# Antibody Fv substitutions against a Halobacteriales DUF4177 domain-containing protein

Target, a DUF4177 domain-containing protein from Halobacteriales: MESMADQQFEYRVEPVFLSPTELRNEQYKIQDLLNELAEEGWVYEDTAVVDPSSLLIFFRQPIES

Starting Fv, with heavy (H:) and light (L:) chains each numbered sequentially: VH: QVQLVQSGAEVKKPGASVKVSCKVSGYTITDHATHWVRQAPGKGLEWMGGFNPDTGTPIYAQKFQGRVTMTEDTSTDTAYMELSSLRSEDTAVYYCATLTNIDGGYLTLAPWGQGTLVTVSS VL: QSVVTQPPSVSAAPGQKVTISCSGSSSKIGSSPVSWYQQLPGTAPKLLIYDNNKRPSGIPDRFSGSKSGTSATLGITGLQTGDEADYYCGTFKAYRNTTVFGGGTKLTVL

Structure prediction before any mutation:
Amino acid sequence: MESMADQQFEYRVEPVFLSPTELRNEQYKIQDLLNELAEEGWVYEDTAVVDPSSLLIFFRQPIES
Amino acid sequence: QVQLVQSGAEVKKPGASVKVSCKVSGYTITDHATHWVRQAPGKGLEWMGGFNPDTGTPIYAQKFQGRVTMTEDTSTDTAYMELSSLRSEDTAVYYCATLTNIDGGYLTLAPWGQGTLVTVSS
Amino acid sequence: QSVVTQPPSVSAAPGQKVTISCSGSSSKIGSSPVSWYQQLPGTAPKLLIYDNNKRPSGIPDRFSGSKSGTSATLGITGLQTGDEADYYCGTFKAYRNTTVFGGGTKLTVL
């Protein structure tokens, strides 16, 4: 039975810049990112707020060995 | 009333460049992002590129990267699209359009310019 | 499959109802609100529907839009011969700053 400790991952971090214009545009900006990367095999990990207008969103996917 | 008025039709030879203008009235050009869409005869709409509403800088469709330049002249409220190294398959009507929010809705393309026919032939 | 798909053509008689579908993956149609554009013969496209189901001023209420999951639908009731046109769905992808269009649907009113 193989544990998660044996799996290697590649990580990807995407900056997202928020504009003060229309919240709805920013909502779909983040949603677009998540769905695009999910189709490429990236799994959401976490979000870091850098400042009120800047996010870092963390993703991972398995490395083929 | 918002209006986008484009330059007249052009005939070009393969290898040449074309620069299409789009004069905006009713708004200051920097208030909204201008996008460019082309349509080959009998074909559908093809997005070419446009200004990023967050950064005010142009983003180009991958297909045109390296061949297209989009600029704006704020003193005349005029957008420009220049396409270089023209080929016969670049024969199309080229449209400018305004990317905007209507009544708090999501970003959409309205209004559109009348179109500029560019014909590339030997 | 990330292509945005519309039927190439639809037809109906004057006075009838027609629907035009627009479908794609979550990263294309499914994740962002959809606009519909009408292109009458020899003219520029015109915004018909925005934000999935809203009409700009001057568009009659016989034009309607809806979206469910990865599919969007344009509905046209009370068809008129003047509705004969090409219809495009499209959506702005805010992350990449791109617009994605469907392939277009030719409506014939017979």
């Amino acid at each position: 039975m193989e544990s998660m400790a044996d799996q290697q991952f590649e990580y990807r971090v995407e900056p997202v810049f928020l504009s003060p214009t229309e919240l709805r545009n920013e909502q779909y900006k983040i949603q677009d990112l998540l769905n695009e990367l999910a189709e490429e095999g990236w799994v959401y990990e976490d979000t870091a707020v850098v400042d009120p207008s800047s996010l870092l969103i963390f993703f991972r996917q398995p490395i083929e060995s | 009333q918002v209006q986008l008025v484009q330059s007249g039709a052009e005939v070009k030879k393969p290898g040449a460049s074309v620069k299409v203008s789009c004069k905006v009235s009713g708004y200051t050009i920097t208030d909204h992002a201008t996008h460019w869409v082309r349509q080959a005869p009998g074909k559908g709409l093809e997005w070419m590129g446009g200004f990023n509403p967050d950064t005010g800088t142009p983003i180009y469709a991958q297909k045109f990267q390296g061949r297209v330049t989009m600029t704006e002249d704020t003193s005349t409220d005029t957008a420009y699209m220049e396409l270089s190294s023209l080929r016969s398959e670049d024969t199309a009507v080229y449209y400018c359009a305004t990317l905007t929010n209507i009544d708090g809705g999501y970003l959409t393309l309205a209004p559109w310019g009348q179109g500029t026919l560019v014909t590339v032939s030997s | 499959q990330s292509v945005v798909t519309q039927p190439p053509s639809v037809s109906a008689a004057p006075g009838q109802k027609v629907t035009i579908s627009c479908s794609g993956s979550s990263s294309k149609i499914g994740s962002s609100p959809v606009s519909w554009y009408q292109q009458l013969p020899g003219t520029a496209p015109k915004l018909l529907i925005y934000d999935n189901n809203k009409r700009p001023s001057g568009i009659p209420d016989r034009f309607s839009g809806s979206k469910s999951g990865t599919s969007a639908t344009l509905g046209i009731t009370g068809l008129q011969t003047g509705d004969e046109a090409d219809y495009y769905c499209g959506t702005f992808k805010a992350y990449r700053n791109t617009t994605v269009f469907g392939g277009g649907t030719k409506l014939t009113v017979l």

All structures and binding effects are predicted from computed interfaces, and none is measured.

## 1. L:S26K + L:R96F

In CDR-L1, the L:S26 backbone hydrogen-bonds to target E39 (target residues carry no prefix). In CDR-L3, L:R96 forms a salt bridge with E36 but lies near the like-charged R12. Following both substitutions, the Fv is predicted to bind more strongly, and this design becomes the incumbent. L:K26 rests against N35, L:F96 lies on L33 and E36, and L:K28 gains a salt bridge to E36. Covering L33 and relieving repulsion may both help, although neither substitution is isolated.

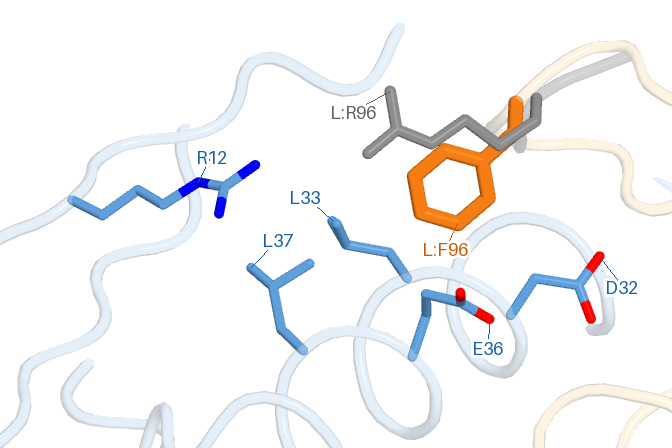
L:R96F near target R12, L33 and E36, with the old side chain gray, the new one orange and target residues blue. Throughout, dashed lines are the polar contacts of just the one model drawn; the text follows the consensus of the predictions, so the two can differ.

## 2. L:S27H

L:S27 sits against the target helix at N35, hydrogen-bonding to E36 and E39. Relative to the incumbent, predicted affinity decreases. Histidine bonds to the N35 backbone but loses the bonds to both glutamates, which a small hydroxyl probably reaches more easily.

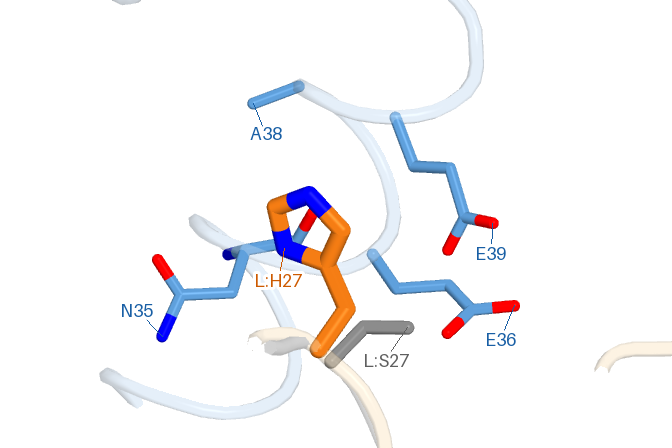
L:S27H near target N35, E36 and E39.

## 3. L:S31K + L:Y95G

L:S31 hydrogen-bonds to Q31 and N35. L:Y95 bridges target strand and helix, contacting V16, K29 and L33 and hydrogen-bonding to E14 and the P15 backbone. The pair amounts to a large predicted loss for binding. No reliable pose emerges. Removing the tyrosine plausibly empties an anchoring site, but the lysine may also contribute.

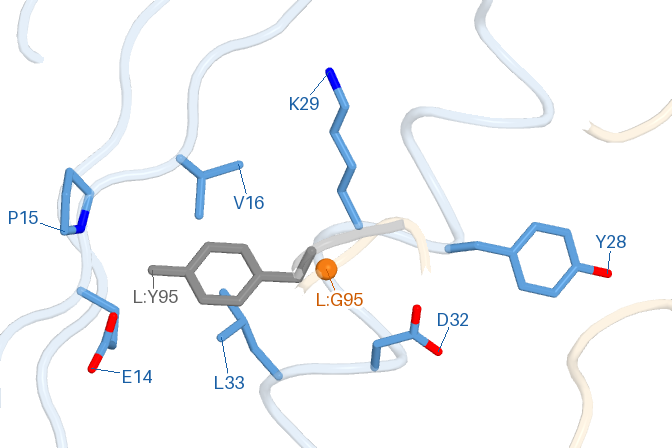
L:Y95G near target E14, V16, K29 and L33.

## 4. L:S32D

L:S32 hydrogen-bonds to target D32. Next to the incumbent, the variant is predicted to bind worse. The bond gives way to neighbouring carboxylates, which probably repel each other.

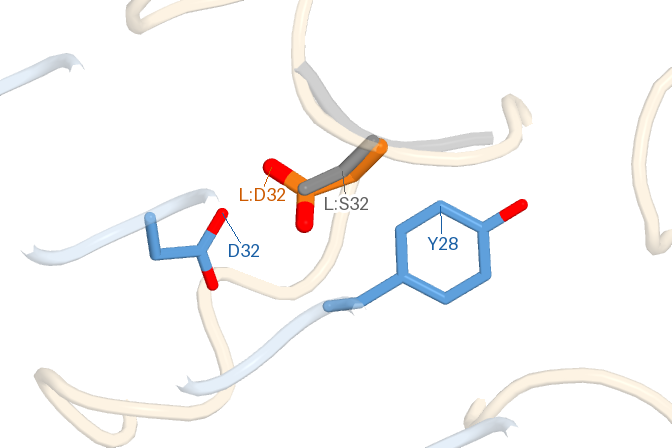
L:S32D near target Y28 and D32.

## 5. L:A94Y + L:F96N

L:A94 touches K29 and bonds to D32 through its backbone, while L:F96 covers L33 and E36. With both substitutions applied, binding is expected to go down. L:Y94 keeps the alanine's contacts and adds a hydrogen bond to N25, but L:N96 makes no lasting contact. Lost nonpolar coverage may outweigh the added bond.

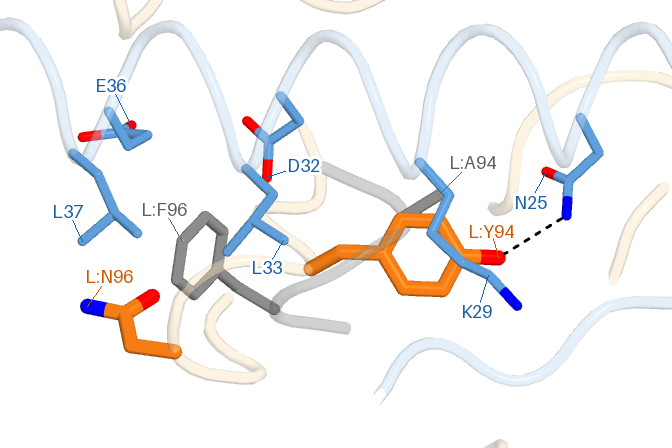
L:A94Y + L:F96N near target N25, K29, L33 and E36.

## 6. H:G105A + L:Y95W

H:G105 in CDR-H3 only grazes R24, whereas L:Y95 links the strand at E14 to the helix. Following these substitutions, the Fv is predicted to bind far more weakly. H:A105 still only grazes R24. L:W95 occupies the tyrosine's site without bonding to E14 or P15, and L:F96 leaves L33. The missing hydroxyl and bulkier ring are the likelier causes.

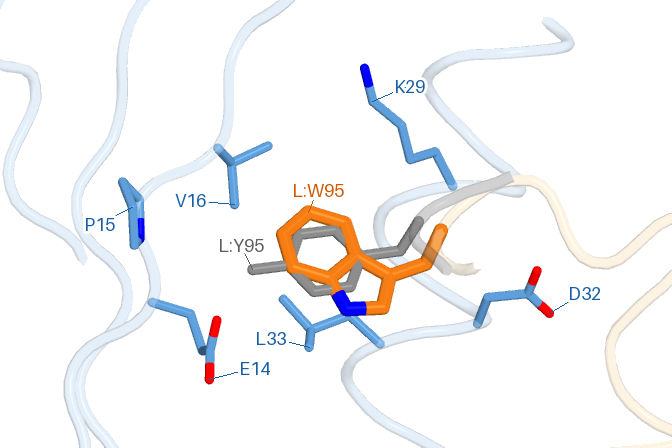
L:Y95W near target E14, P15, K29 and L33.

## 7. L:F96E

L:F96 lies across L33 and E36. Computed affinity decreases from that of the incumbent. Glutamate gives up this packing and brings negative charge close to E36, and both effects are probably unfavorable.

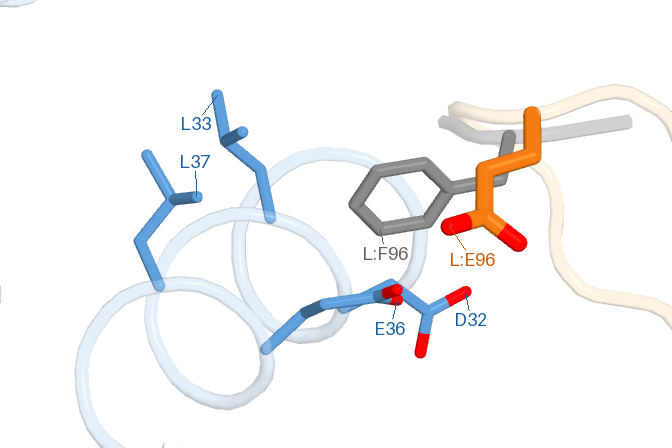
L:F96E near target L33 and E36.

## 8. L:Y95I

L:Y95 combines ring packing with hydrogen bonds to E14 and P15. Isoleucine represents a large loss for predicted binding. The model finds no dependable pose. This single substitution suggests that hydrophobicity alone cannot replace the reach and hydroxyl of tyrosine.

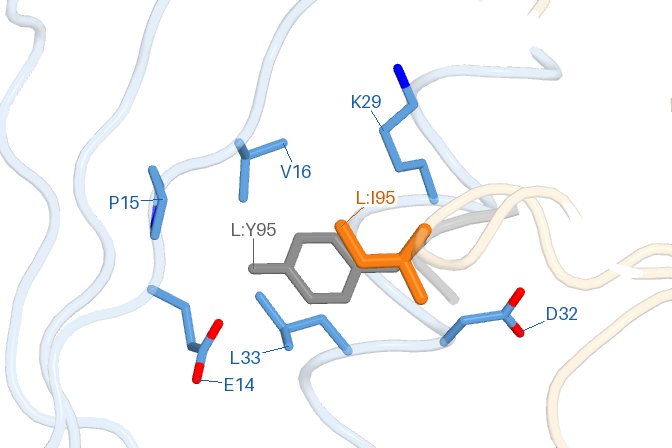
L:Y95I near target E14, P15, V16 and L33.

## 9. H:G104E + L:Y95L

H:G104 lies at the margin of R24, and L:Y95 reaches across to E14, P15 and V16. Compared with the incumbent, the variant is predicted to bind far worse. H:E104 forms no salt bridge with R24. L:L95 contacts D32 and L33 but loses the strand, consistent with a side chain too short and nonpolar for this site.

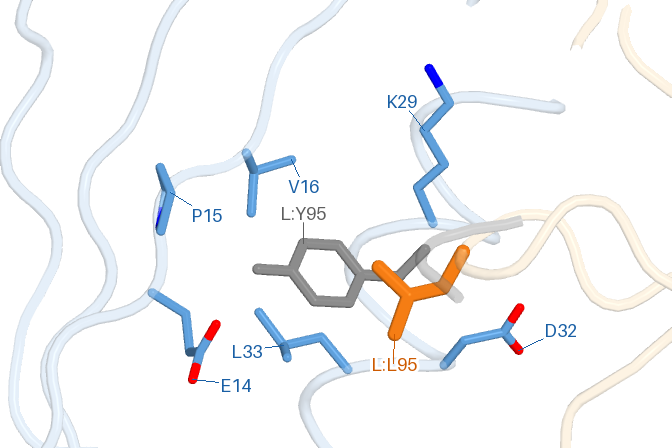
L:Y95L near target E14, V16, D32 and L33.

## 10. L:K26E + L:F92L

L:K26 rests on N35, and L:F92 brushes D32. With this pair applied, predicted binding stays about flat, and the incumbent is retained. L:E26 still touches N35, while L:L92 has no persistent contact. Tolerance of the charge reversal suggests that positive charge at L:26 is dispensable, although compensating effects cannot be excluded.

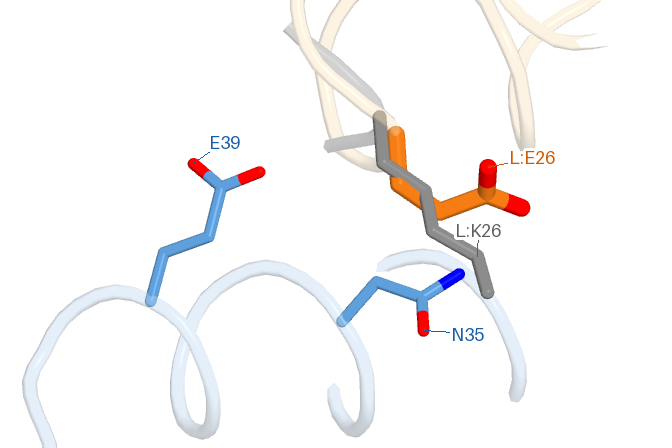
L:K26E near target N35 and E39.

## 11. H:L107N + L:S27Y

H:L107 in CDR-H3 contacts N25, and L:S27 bonds to E36 and E39. Following the two substitutions, the modelled Fv binds more weakly. H:N107 disengages from the target. L:Y27 lies against N35 and E39 without the serine's hydrogen bonds, much as histidine lost them. Either change could account for the decline.

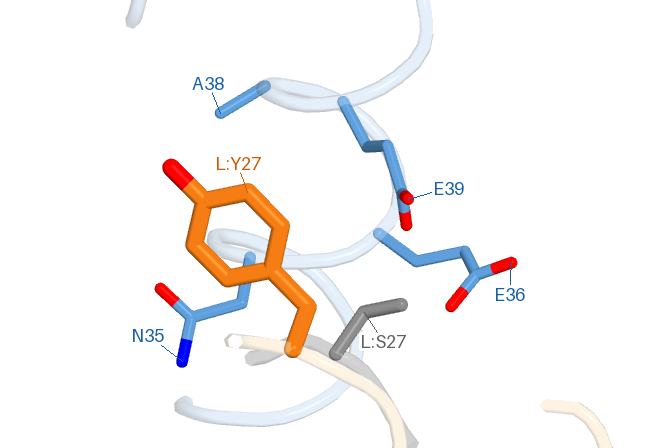
L:S27Y near target N35, E36 and E39.

## 12. L:F96K

L:F96 presents an uncharged ring to L33 and E36. Against the incumbent, expected affinity decreases. Lysine forms a salt bridge with E36 but leaves L33, and several CDR-L1 hydrogen bonds disappear. Together with the arginine, asparagine and glutamate variants, this suggests that nonpolar packing matters more here than charge pairing.

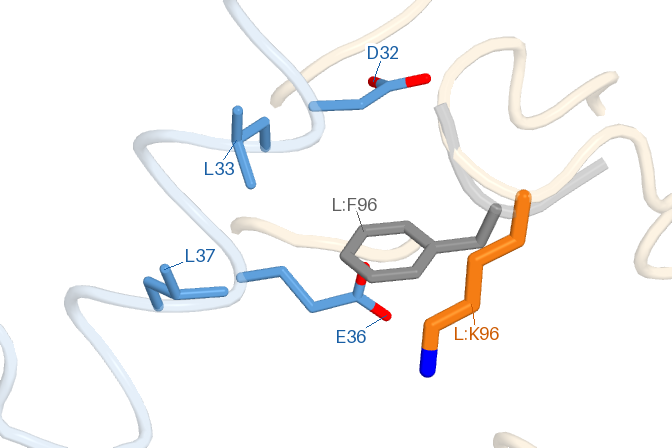
L:F96K near target L33 and E36.

## 13. L:P33F + L:Y95W

L:P33 in CDR-L1 sits against Y28, while L:Y95 fills the space between E14 and L33. The combination is a severe predicted loss for binding. No credible pose is obtained. Tryptophan also features in the loss in design 6, so the effect of L:P33F remains unresolved.

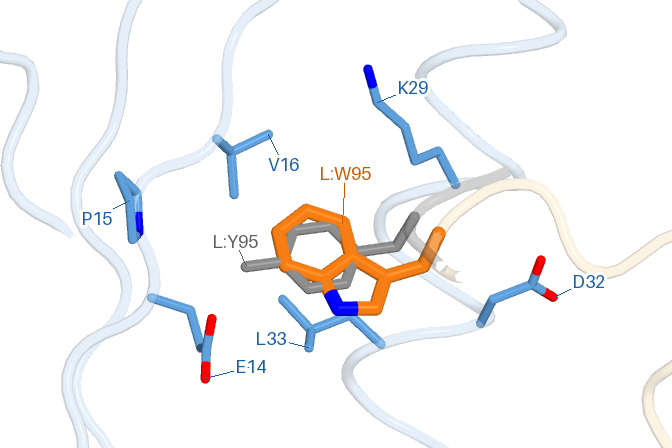
L:Y95W near target E14, V16, K29 and L33.

## 14. H:Y106E + L:S31P

H:Y106 in CDR-H3 lies on N25 and Y28, and L:S31 hydrogen-bonds to Q31 and N35. Beside the incumbent, this variant is predicted to bind worse. H:E106 retains only Y28, and L:P31 touches Q31 without bonding. The loss of an aromatic surface and of the serine's hydrogen bonds may each contribute.

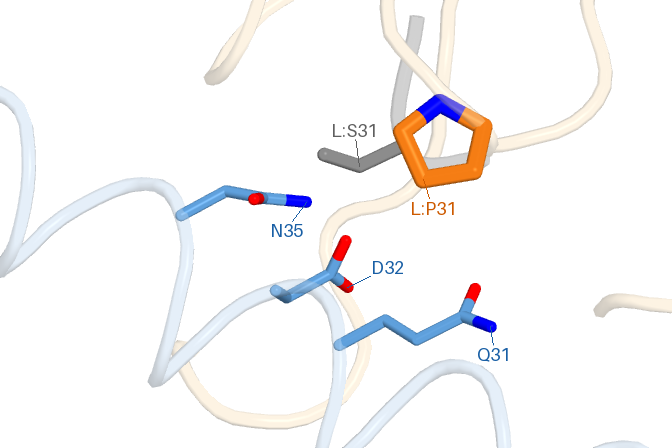
L:S31P near target Q31, D32 and N35.

## 15. H:Y106F

H:Y106 sets its ring against N25 and Y28. With phenylalanine in its place, binding is expected to go up, and this design becomes the incumbent. The ring keeps the same partners, while L:K93 gains a salt bridge to E36 and L:Y95 engages D32. The hydroxyl appears unnecessary, but the local contacts do not explain the gain.

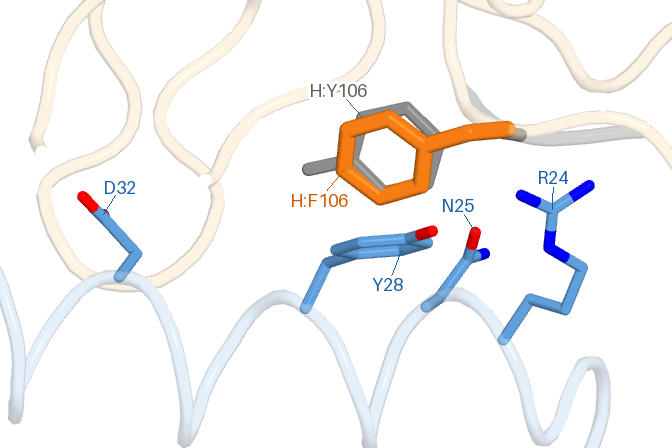
H:Y106F near target N25 and Y28.

## 16. H:G104S + L:S27E

H:G104 makes only glancing contact with R24, and L:S27 donates hydrogen bonds to E36 and E39. Following these substitutions, the Fv is predicted to bind more weakly. H:S104 has no stable partner. L:E27 loses the serine's bonds and places its charge beside E39, making repulsion a likely contributor.

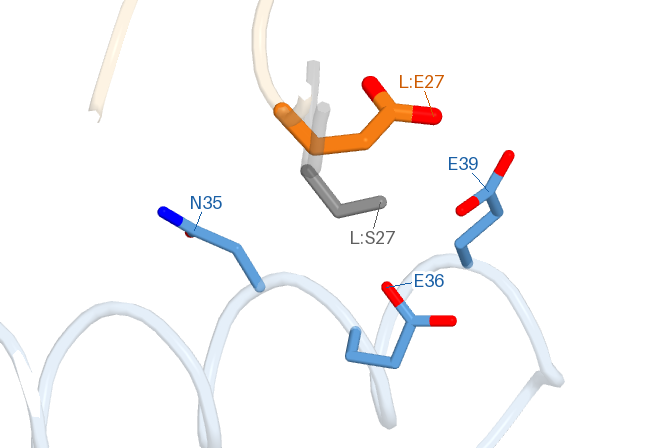
L:S27E near target N35, E36 and E39.

## 17. H:G105A + L:G30F

H:G105 scarcely reaches R24, and L:G30 in CDR-L1 has no regular target contact. With the incumbent as reference, predicted affinity increases, and both substitutions are carried forward. H:A105 now nestles against R24, N25 and Y28, while L:F30 only skims N35. Y28 also gains packing from H:L107 and L:A94 and a hydrogen bond from L:D51. Closer enclosure of Y28 may explain the gain, but neither substitution is tested alone, and the alanine lacks this packing in design 6.

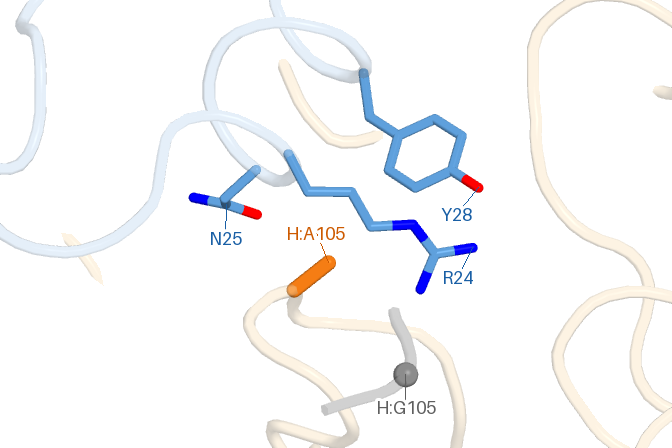
H:G105A near target R24, N25 and Y28, with the previous binder superposed on the new pose.

## 18. L:A94G

L:A94 touches Y28 and K29, and its backbone bonds to D32. Glycine is a large loss for computed binding. The backbone bond survives, but the packing vanishes, as does the bond from L:D51 to Y28. The methyl group probably fills a gap against the helix and may also restrain CDR-L3.

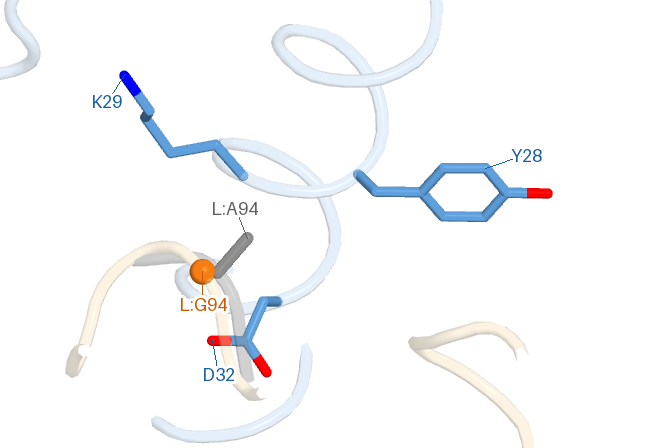
L:A94G near target Y28, K29 and D32.

## Final design and target preferences

The overall best is design 17, comprising H:G105A + H:Y106F + L:S26K + L:G30F + L:R96F. It is predicted to bind far better than the starting Fv, with moderate confidence in the modelled interface.

Final sequence: VH: QVQLVQSGAEVKKPGASVKVSCKVSGYTITDHATHWVRQAPGKGLEWMGGFNPDTGTPIYAQKFQGRVTMTEDTSTDTAYMELSSLRSEDTAVYYCATLTNIDGAFLTLAPWGQGTLVTVSS VL: QSVVTQPPSVSAAPGQKVTISCSGSKSKIFSSPVSWYQQLPGTAPKLLIYDNNKRPSGIPDRFSGSKSGTSATLGITGLQTGDEADYYCGTFKAYFNTTVFGGGTKLTVL

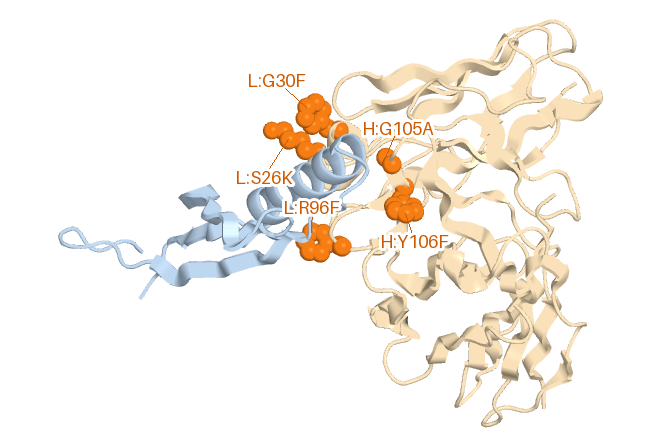
The final complex, with the target pale blue, the binder pale orange and side chains that differ from the start shown as orange spheres.

The predictions favor a binder that follows the target helix from R24 to E39 and reaches the adjacent strand through CDR-L3. Tyrosine at L:95 is the clearest preference, with its ring against V16, K29 and L33 and hydrogen bonds to E14 and P15. Every design replacing it shows a large predicted loss. Beside it, L:94 benefits from alanine's methyl group against Y28 and K29, and L:96 from phenylalanine over L33 in preference to a polar or charged residue.

At the acidic end of the helix, the predictions favor a small hydroxyl at L:27 for bonding to E36 and E39, whereas L:26 appears tolerant. Around N25 and Y28 they favor phenylalanine at H:106 and, on evidence from paired substitutions only, alanine at H:105 and leucine at H:107. The changes to avoid are replacement of L:Y95, glycine at L:94, bulky residues at L:27, and acidic side chains at L:27, L:32 or L:96, where they face target E39, D32 and E36, respectively.